# Mutating a minibinder against a histidine triad protein

The target is a histidine triad (HIT) protein from Chloroflexota. Its site combines a nonpolar patch, formed by a helix and nearby loops, with several charged side chains.

Target sequence: MTSVFTRIVRGEIPAFKLYEDELTLAFLDINPAARGHTLVIAKPELPGLLDLPPELVTATALTTQRVARAIVAALKPDGFNIIQNNGSAAGQVVFHFHIHIIPRWEGDRSVKLWRPGTATADDLRAVADEIIAHL

Starting binder, 93 residues: GEEEEEELEEDLEDVKEDFKKLKANKKFMLEIVKKSKDKKAGKKYVRIHYLSSLQKYFDELEEIAKSPKLREEAEKRAKEVKEEMEEVKKLFN

Predicted structure:
């Protein structure tokens, strides 16, 4: 079925649009993690990063950079996160490729980062070899 | 440890504040539906976002409830979140 993001592209659902070109759309998240939390989508309805052809990977990355610059200039955050989730285990709810831009201020709790772990050299070598074999 | 317990206490207060803000935002969600050219699609969009947020709050509260110190408060809040989920399903059906 047609995703809610496609409905926003078509004007069937209202949104606070920030930027739009032929391939991409940026608009504000209505349940923001922080003031200025923005979504950048590819207009074609593809679920995740691994489904995008190179042209859409490039277009969405460039739109993300353009919009992040504007967010920084306008809101003057101390930093920002770029997050793209693939699959429900990573928190994806709408299966239409989208990149989050989340402005950050020192001391906020808007995004919880990972806790560092440890690994042995042997485990790291083994994992690297397994991944490289599929490139 | 004591640092991990302090983090859970902060997590509990964050979820409580986030839940309060989400409930206060209900009027905005109704406006999105009202302004949608396709009311059914607008309801679906709002329902997905609202229930997704509530599900995250519920899951966080269930994890916090594993701490004996925080269990009673976390379980109380989880019940409130679950009740709001049922209300939202009715309101944006």

All structures and outcomes here are computed rather than measured, with each effect judged by comparing predicted interfaces. Each trial mutates the parent, meaning the best binder so far. Residues belong to the binder unless marked as the target's.

## Trial 1: leucine in place of Glu10, glutamate in place of Lys44

Q: What follows from removing a charge in helix 1 and reversing one in helix 2?

A: Predicted affinity increases, and this design becomes the parent. Leu10 gives up a salt bridge to target Arg109 but still rests against it, while Glu44 meets target Val4 as lysine did. These contacts do not explain the gain.

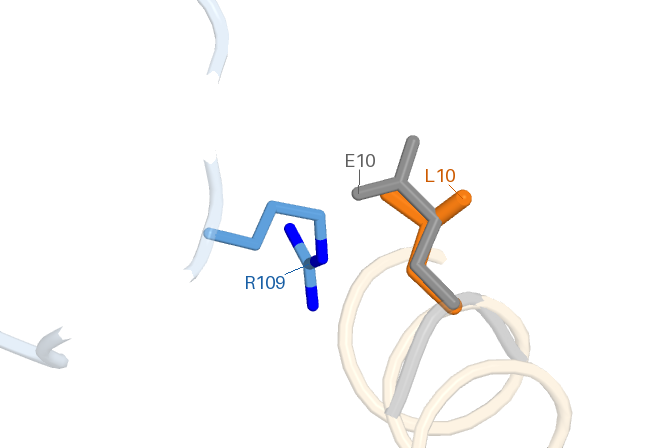
Leucine (new, orange) in place of Glu10 (old, gray), beside target Arg109 (blue). Throughout, dashed lines are the polar contacts of just the one model drawn; some don't hold up in repeat predictions, and the text doesn't count them.

## Trial 2: glutamine in place of Glu4, lysine in place of Leu10, histidine in place of Met29

Q: How do these polar replacements in helix 1 fare?

A: Predicted affinity is essentially unchanged, so the parent stays. Gln4 loses a marginal contact, and Lys10 still lies against target Arg109. His29 trades packing against target Ile30 for a hydrogen bond to target Asn31, possibly an even exchange.

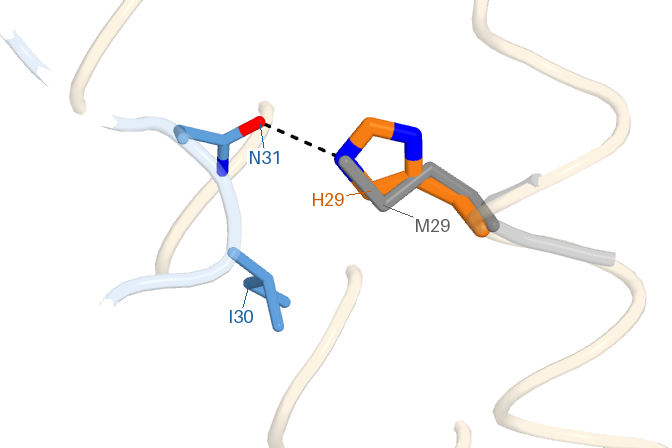
Histidine in place of Met29, with target Ile30 and Asn31.

## Trial 3: phenylalanine in place of Leu10 and Ile32, glutamate in place of Asp11

Q: What happens when three helix 1 side chains grow?

A: Predicted affinity decreases sharply. Glu11 loses aspartate's salt bridges to target Arg109 and Lys112. Phe32 additionally reaches target Ile13, while target Arg7 switches its salt bridge from Asp38 to Glu44, suggesting that the extra bulk shifts the fit.

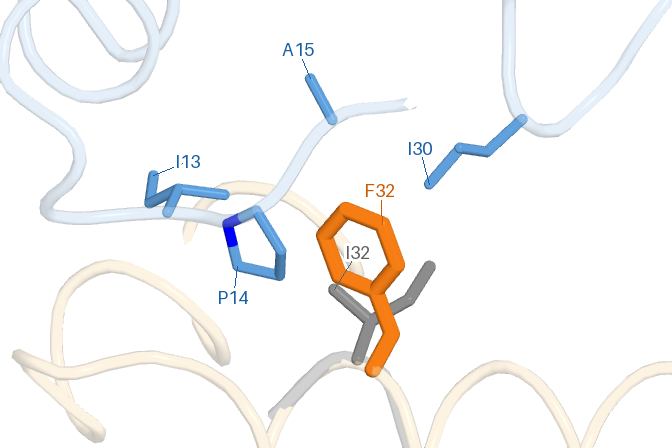
Phenylalanine in place of Ile32, with target Ile13, Pro14 and Ile30.

## Trial 4: lysine in place of Ile32, leucine in place of Lys37

Q: What if helix 1 gains a lysine and the following loop loses one?

A: The pair is predicted to weaken binding greatly. Leu37 keeps the backbone hydrogen bond to target Glu12. Lys32 brings a charge against nonpolar target Pro14 and Ile30, probably a poor match, and Phe28 and Glu44 each lose packing.

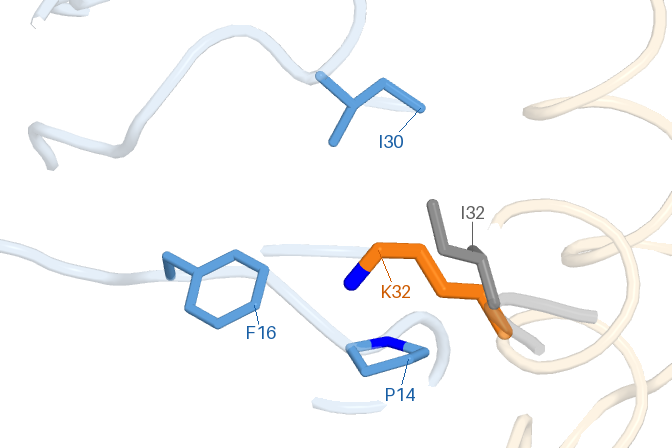
Lysine in place of Ile32, with target Pro14, Phe16 and Ile30.

## Trial 5: glutamate in place of Leu10 and Asp11, lysine in place of Glu44

Q: What comes of restoring two starting residues while lengthening an acid?

A: Predicted affinity decreases. Glu10 regains its salt bridge to target Arg109, but Glu11 bridges only to target Lys112. Lys44 still meets target Val4. Undoing trial 1 could itself account for the decline.

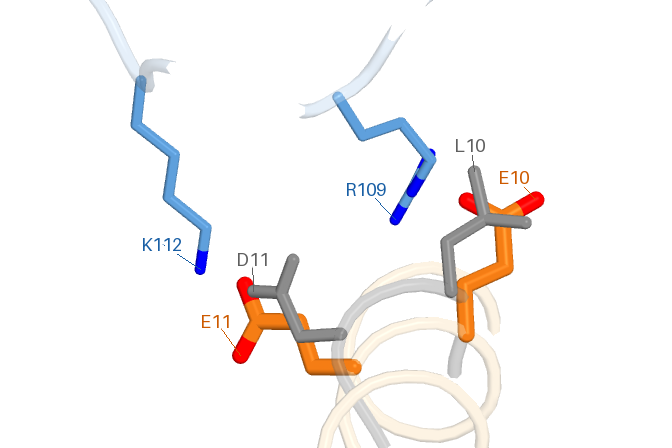
Glutamate in place of both Asp11 and Leu10, with target Arg109 and Lys112.

## Trial 6: valine in place of Phe28, tyrosine in place of Lys37, leucine in place of Tyr45

Q: What if two helices each lose a ring and the loop gains one?

A: Predicted affinity decreases steeply, and the binder cannot be placed reliably. In the parent, Phe28 covers target Phe16 and Ile30, while Tyr45 spans target Val4, Ile8, Ile13 and Ile30. Smaller side chains may leave this patch poorly filled.

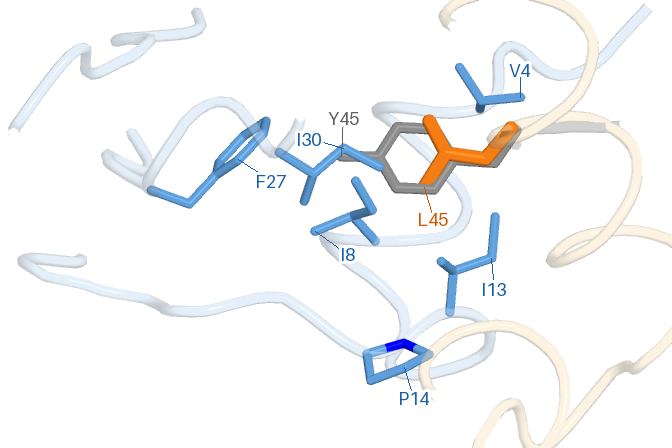
Leucine in place of Tyr45, with target Val4, Ile8, Ile13 and Ile30.

## Trial 7: glutamate in place of Asp38, phenylalanine in place of Tyr45

Q: What do an added methylene and a removed hydroxyl do?

A: They are predicted to weaken binding greatly. Glu38 loses the loop's salt bridge to target Arg7 and its own backbone hydrogen bond to target Glu12, and His49 leaves target Ile30. Phe45 retains tyrosine's packing, which points toward the loop, though the hydroxyl may also matter.

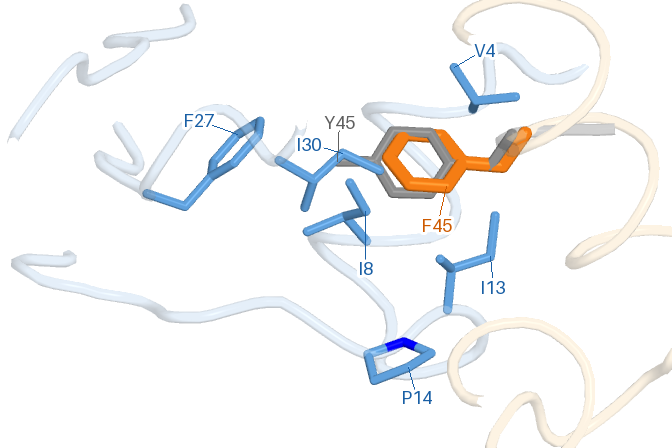
Phenylalanine in place of Tyr45, with target Val4, Ile8, Ile13 and Ile30.

## Trial 8: glutamate in place of Asp14, isoleucine in place of Lys35, leucine in place of Asp38

Q: How does a longer acid fare alongside two nonpolar replacements?

A: Predicted affinity decreases. Glu14 keeps the salt bridge to target Arg109, though Leu10 loses its packing there. Ile35 settles against target Pro14, and Leu38 touches target Arg7 without pairing with its charge. The added packing may not repay that lost salt bridge.

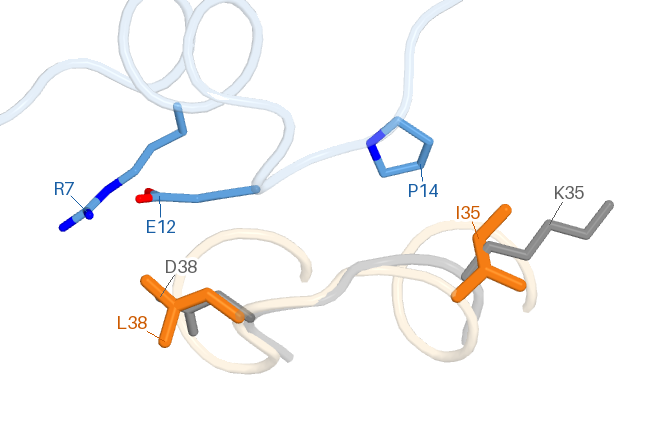
Leucine in place of Asp38 and isoleucine in place of Lys35, with target Arg7, Glu12 and Pro14.

## Trial 9: lysine in place of Ile32, histidine in place of Lys35, leucine in place of Gly42

Q: What do these mutations on either side of the loop do?

A: Predicted affinity decreases greatly, and no dependable binding arrangement emerges. Lys32 again puts charge at a nonpolar contact. Gly42 grazes target Ile13 in the parent, so leucine may lack room there.

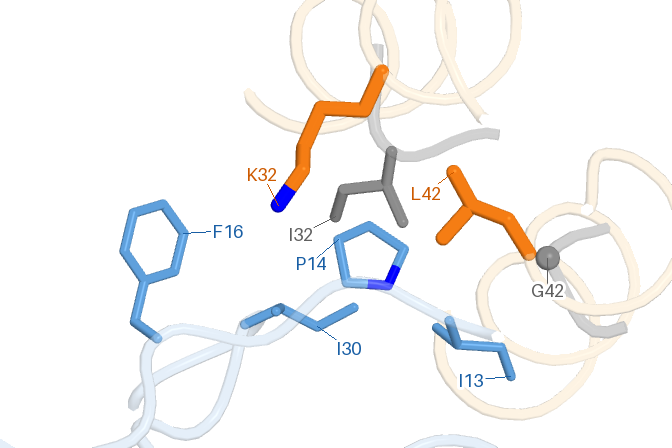
Lysine in place of Ile32 and leucine in place of Gly42, overlaid on the parent's pose near target Ile13, Pro14 and Ile30.

## Trial 10: tyrosine in place of Leu10, glycine in place of Lys37

Q: What if helix 1 gains a ring and the loop sheds a side chain?

A: The combination is predicted to weaken binding. Tyr10 still lies against target Arg109, and Gly37 keeps the backbone bond to target Glu12. The contacts offer no explanation, though glycine may loosen the loop.

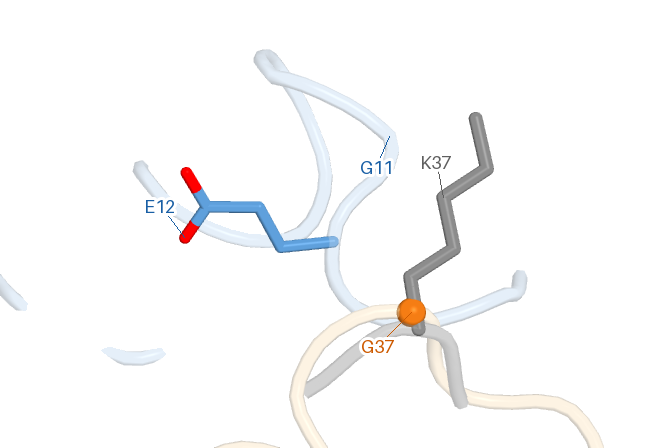
Glycine in place of Lys37, with target Gly11 and Glu12.

## Trial 11: tyrosine in place of Ser36, tryptophan in place of Tyr45, leucine in place of Ser52

Q: How do larger residues in the loop and helix 2 fare?

A: Predicted affinity decreases sharply, leaving the binder's placement uncertain. In the parent, Ser36 skims target Glu12 through Pro14, Tyr45 covers the nonpolar patch, and Ser52 meets target Val93. Any of the replacements could crowd the interface.

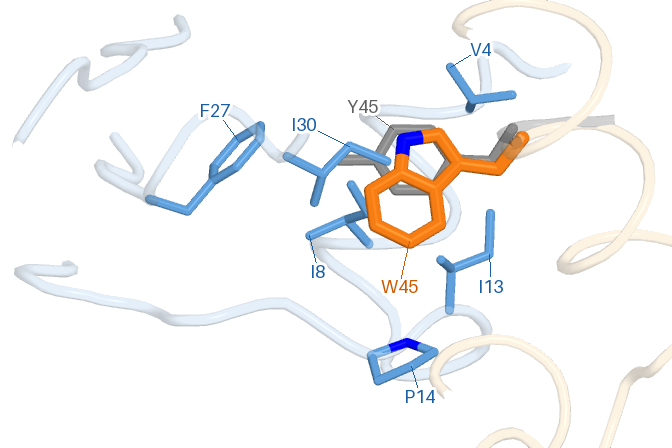
Tryptophan in place of Tyr45, overlaid on the parent's pose near target Val4, Ile8, Ile13 and Ile30.

## Trial 12: threonine in place of Ile32, glycine in place of Lys37, leucine in place of His49

Q: What if two residues shrink and another turns nonpolar?

A: Predicted affinity decreases. Gly37 and Leu49 preserve their predecessors' contacts, and Asn25 gains a hydrogen bond to the backbone of target Ile30. The smaller, more polar Thr32 keeps target Pro14 but loses target Ile30, a plausible cost alongside glycine's flexibility.

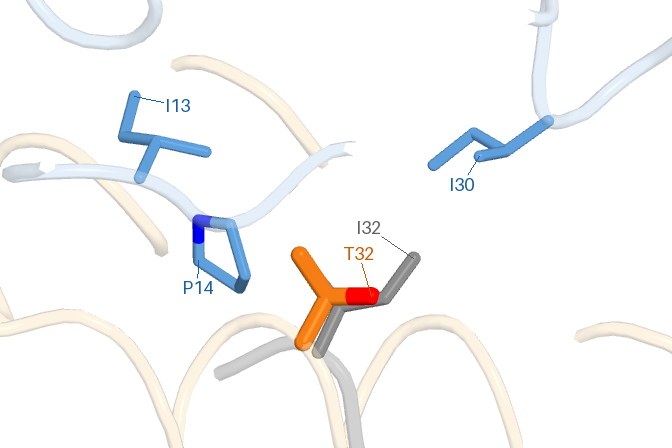
Threonine in place of Ile32, with target Ile13, Pro14 and Ile30.

## Trial 13: glutamine in place of Asp11, phenylalanine in place of Lys35

Q: What does removing two charges from helix 1 do?

A: It is predicted to weaken binding. Gln11 forfeits the salt bridges to target Arg109 and Lys112, and Phe35, like lysine, only brushes target Pro14. The likely cost is losing contacts without gaining replacements.

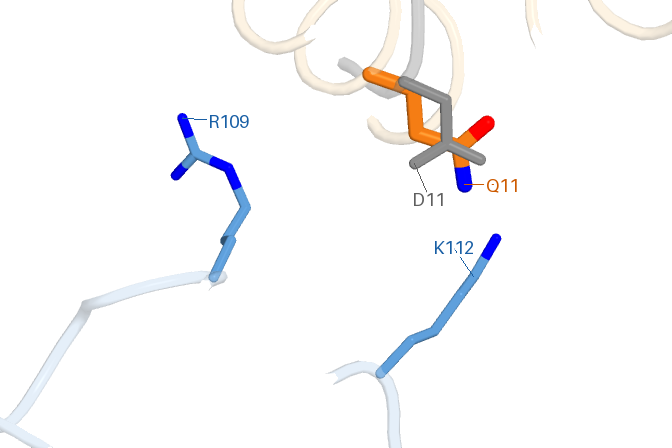
Glutamine in place of Asp11, with target Arg109 and Lys112.

## Trial 14: aspartate in place of Glu7, glutamine in place of Met29, histidine in place of Tyr45

Q: What follows from shortening an acid and making two packing residues more polar?

A: Predicted affinity decreases greatly. Asp7 loses a faint contact, Gln29 loosens from target Ile30, and His45 no longer reaches target Ile8. Glu44 and His49 also lose packing, although Asn25 gains a hydrogen bond. Poorer coverage of the nonpolar patch probably contributes.

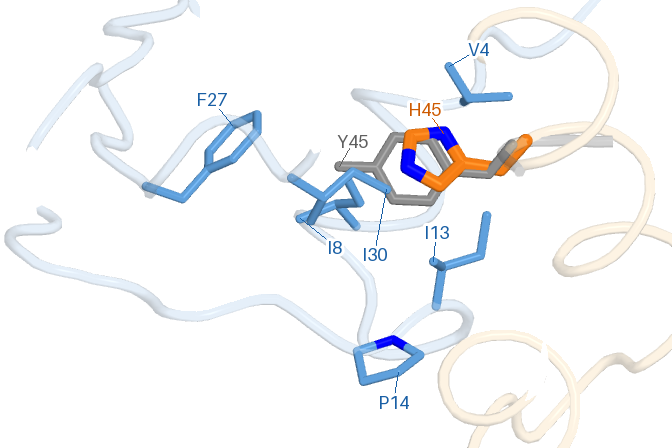
Histidine in place of Tyr45, with target Val4, Ile8, Ile13 and Ile30.

## Trial 15: tyrosine in place of Asp11, methionine in place of His49, valine in place of Tyr57

Q: What if helix 1 gains a ring and helix 2 loses two?

A: The set is predicted to strengthen binding, and all three mutations carry forward. Tyr11 replaces aspartate's salt bridges with packing and a hydrogen bond to target Lys112. Met49 stays against target Ile30 and adds a backbone hydrogen bond to target Asn31, while Asn25 bonds to both. These gains may outweigh the lost bridges and Leu10's departure from target Arg109. Position 57 makes no lasting contact either way, and no single mutation can be credited.

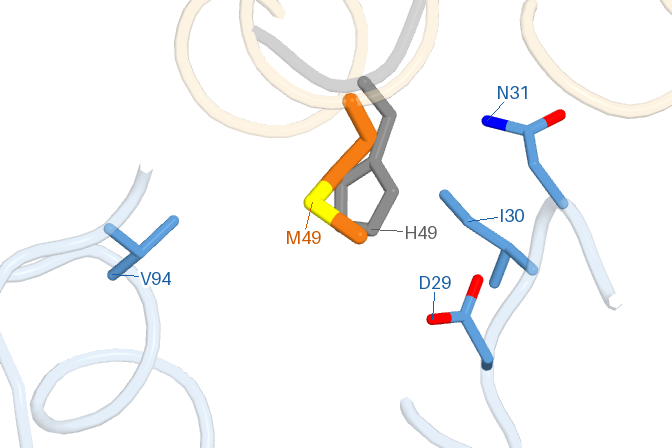
Methionine in place of His49, with target Asp29, Ile30, Asn31 and Val94.

## Trial 16: arginine in place of Glu9, lysine in place of Glu17, glutamate in place of Leu91

Q: How do charge changes in helices 1 and 3 fare?

A: Predicted affinity holds about level, and the parent is kept. None of these positions steadily touches the target before or after, which probably explains the result.

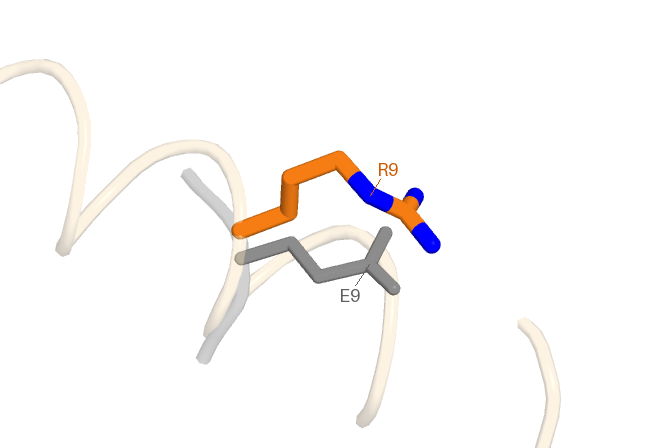
Arginine in place of Glu9, with no target residue close enough to draw.

## Trial 17: arginine in place of Glu9, lysine in place of Glu17

Q: What do the two charge reversals do alone?

A: Predicted affinity again stays about the same, so neither is kept. Both remain clear of the target, and Glu91 apparently masked no effect.

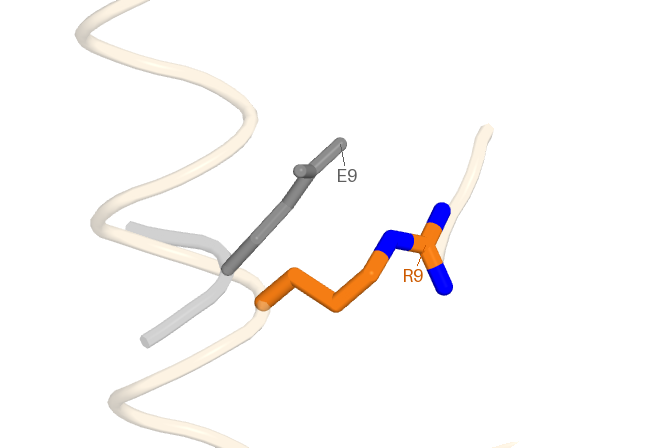
Arginine in place of Glu9, with no target residue nearby.

## Trial 18: valine in place of Met29, arginine in place of Lys37, histidine in place of Glu44

Q: What comes of mutating the loop and both adjoining helices?

A: Predicted affinity decreases sharply. Arg37 adds a hydrogen bond to the backbone of target Arg10, but Val29 and His44 hardly reach target Ile30 and Val4, respectively. Met49 also loses its bond to target Asn31. These losses seem to outweigh the new bond.

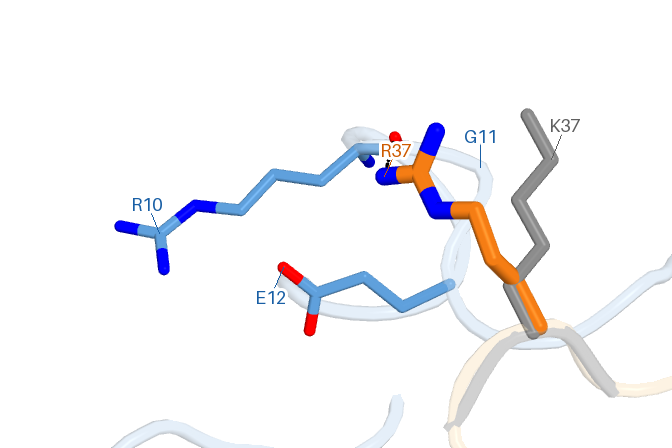
Arginine in place of Lys37, with target Arg10, Gly11 and Glu12.

## What this target wants from a binder

The best design comes from trial 15 and carries Leu10, Tyr11, Glu44, Met49 and Val57.

Final sequence: GEEEEEELELYLEDVKEDFKKLKANKKFMLEIVKKSKDKKAGKEYVRIMYLSSLQKVFDELEEIAKSPKLREEAEKRAKEVKEEMEEVKKLFN

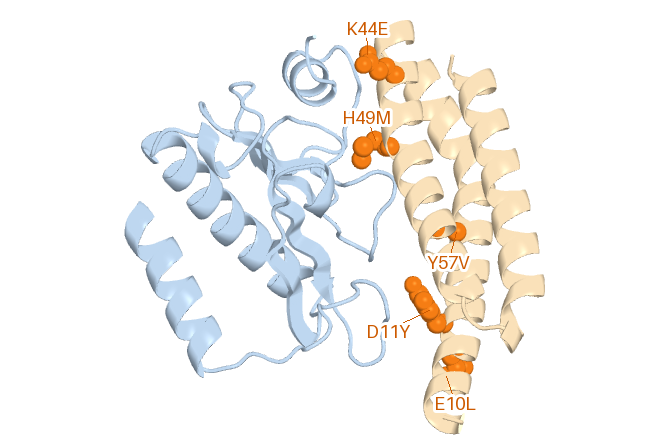
The final complex, with the target pale blue, the binder pale orange and side chains that differ from the start as orange spheres.

Because mutations came in groups, preferences at single positions are inferences. The predictions favor nonpolar coverage of target Val4, Ile8, Ile13, Pro14, Phe16 and Ile30, using aromatic Phe28 and Tyr45 alongside Ile32, Met29 and Met49.

Around that patch, they favor a short acid at position 38 for target Arg7, loop backbone bonds to target Glu12, and hydrogen bonds from Asn25 and Met49's backbone to target Asn31. Asp14 pairs with target Arg109, and position 11 appears to need a side chain that engages target Lys112, as tyrosine does.

They disfavor lysine at position 32, glycine at 37, replacing Tyr45, added bulk at 36, 42 or 52, and giving up packing around target Val4 and Ile30.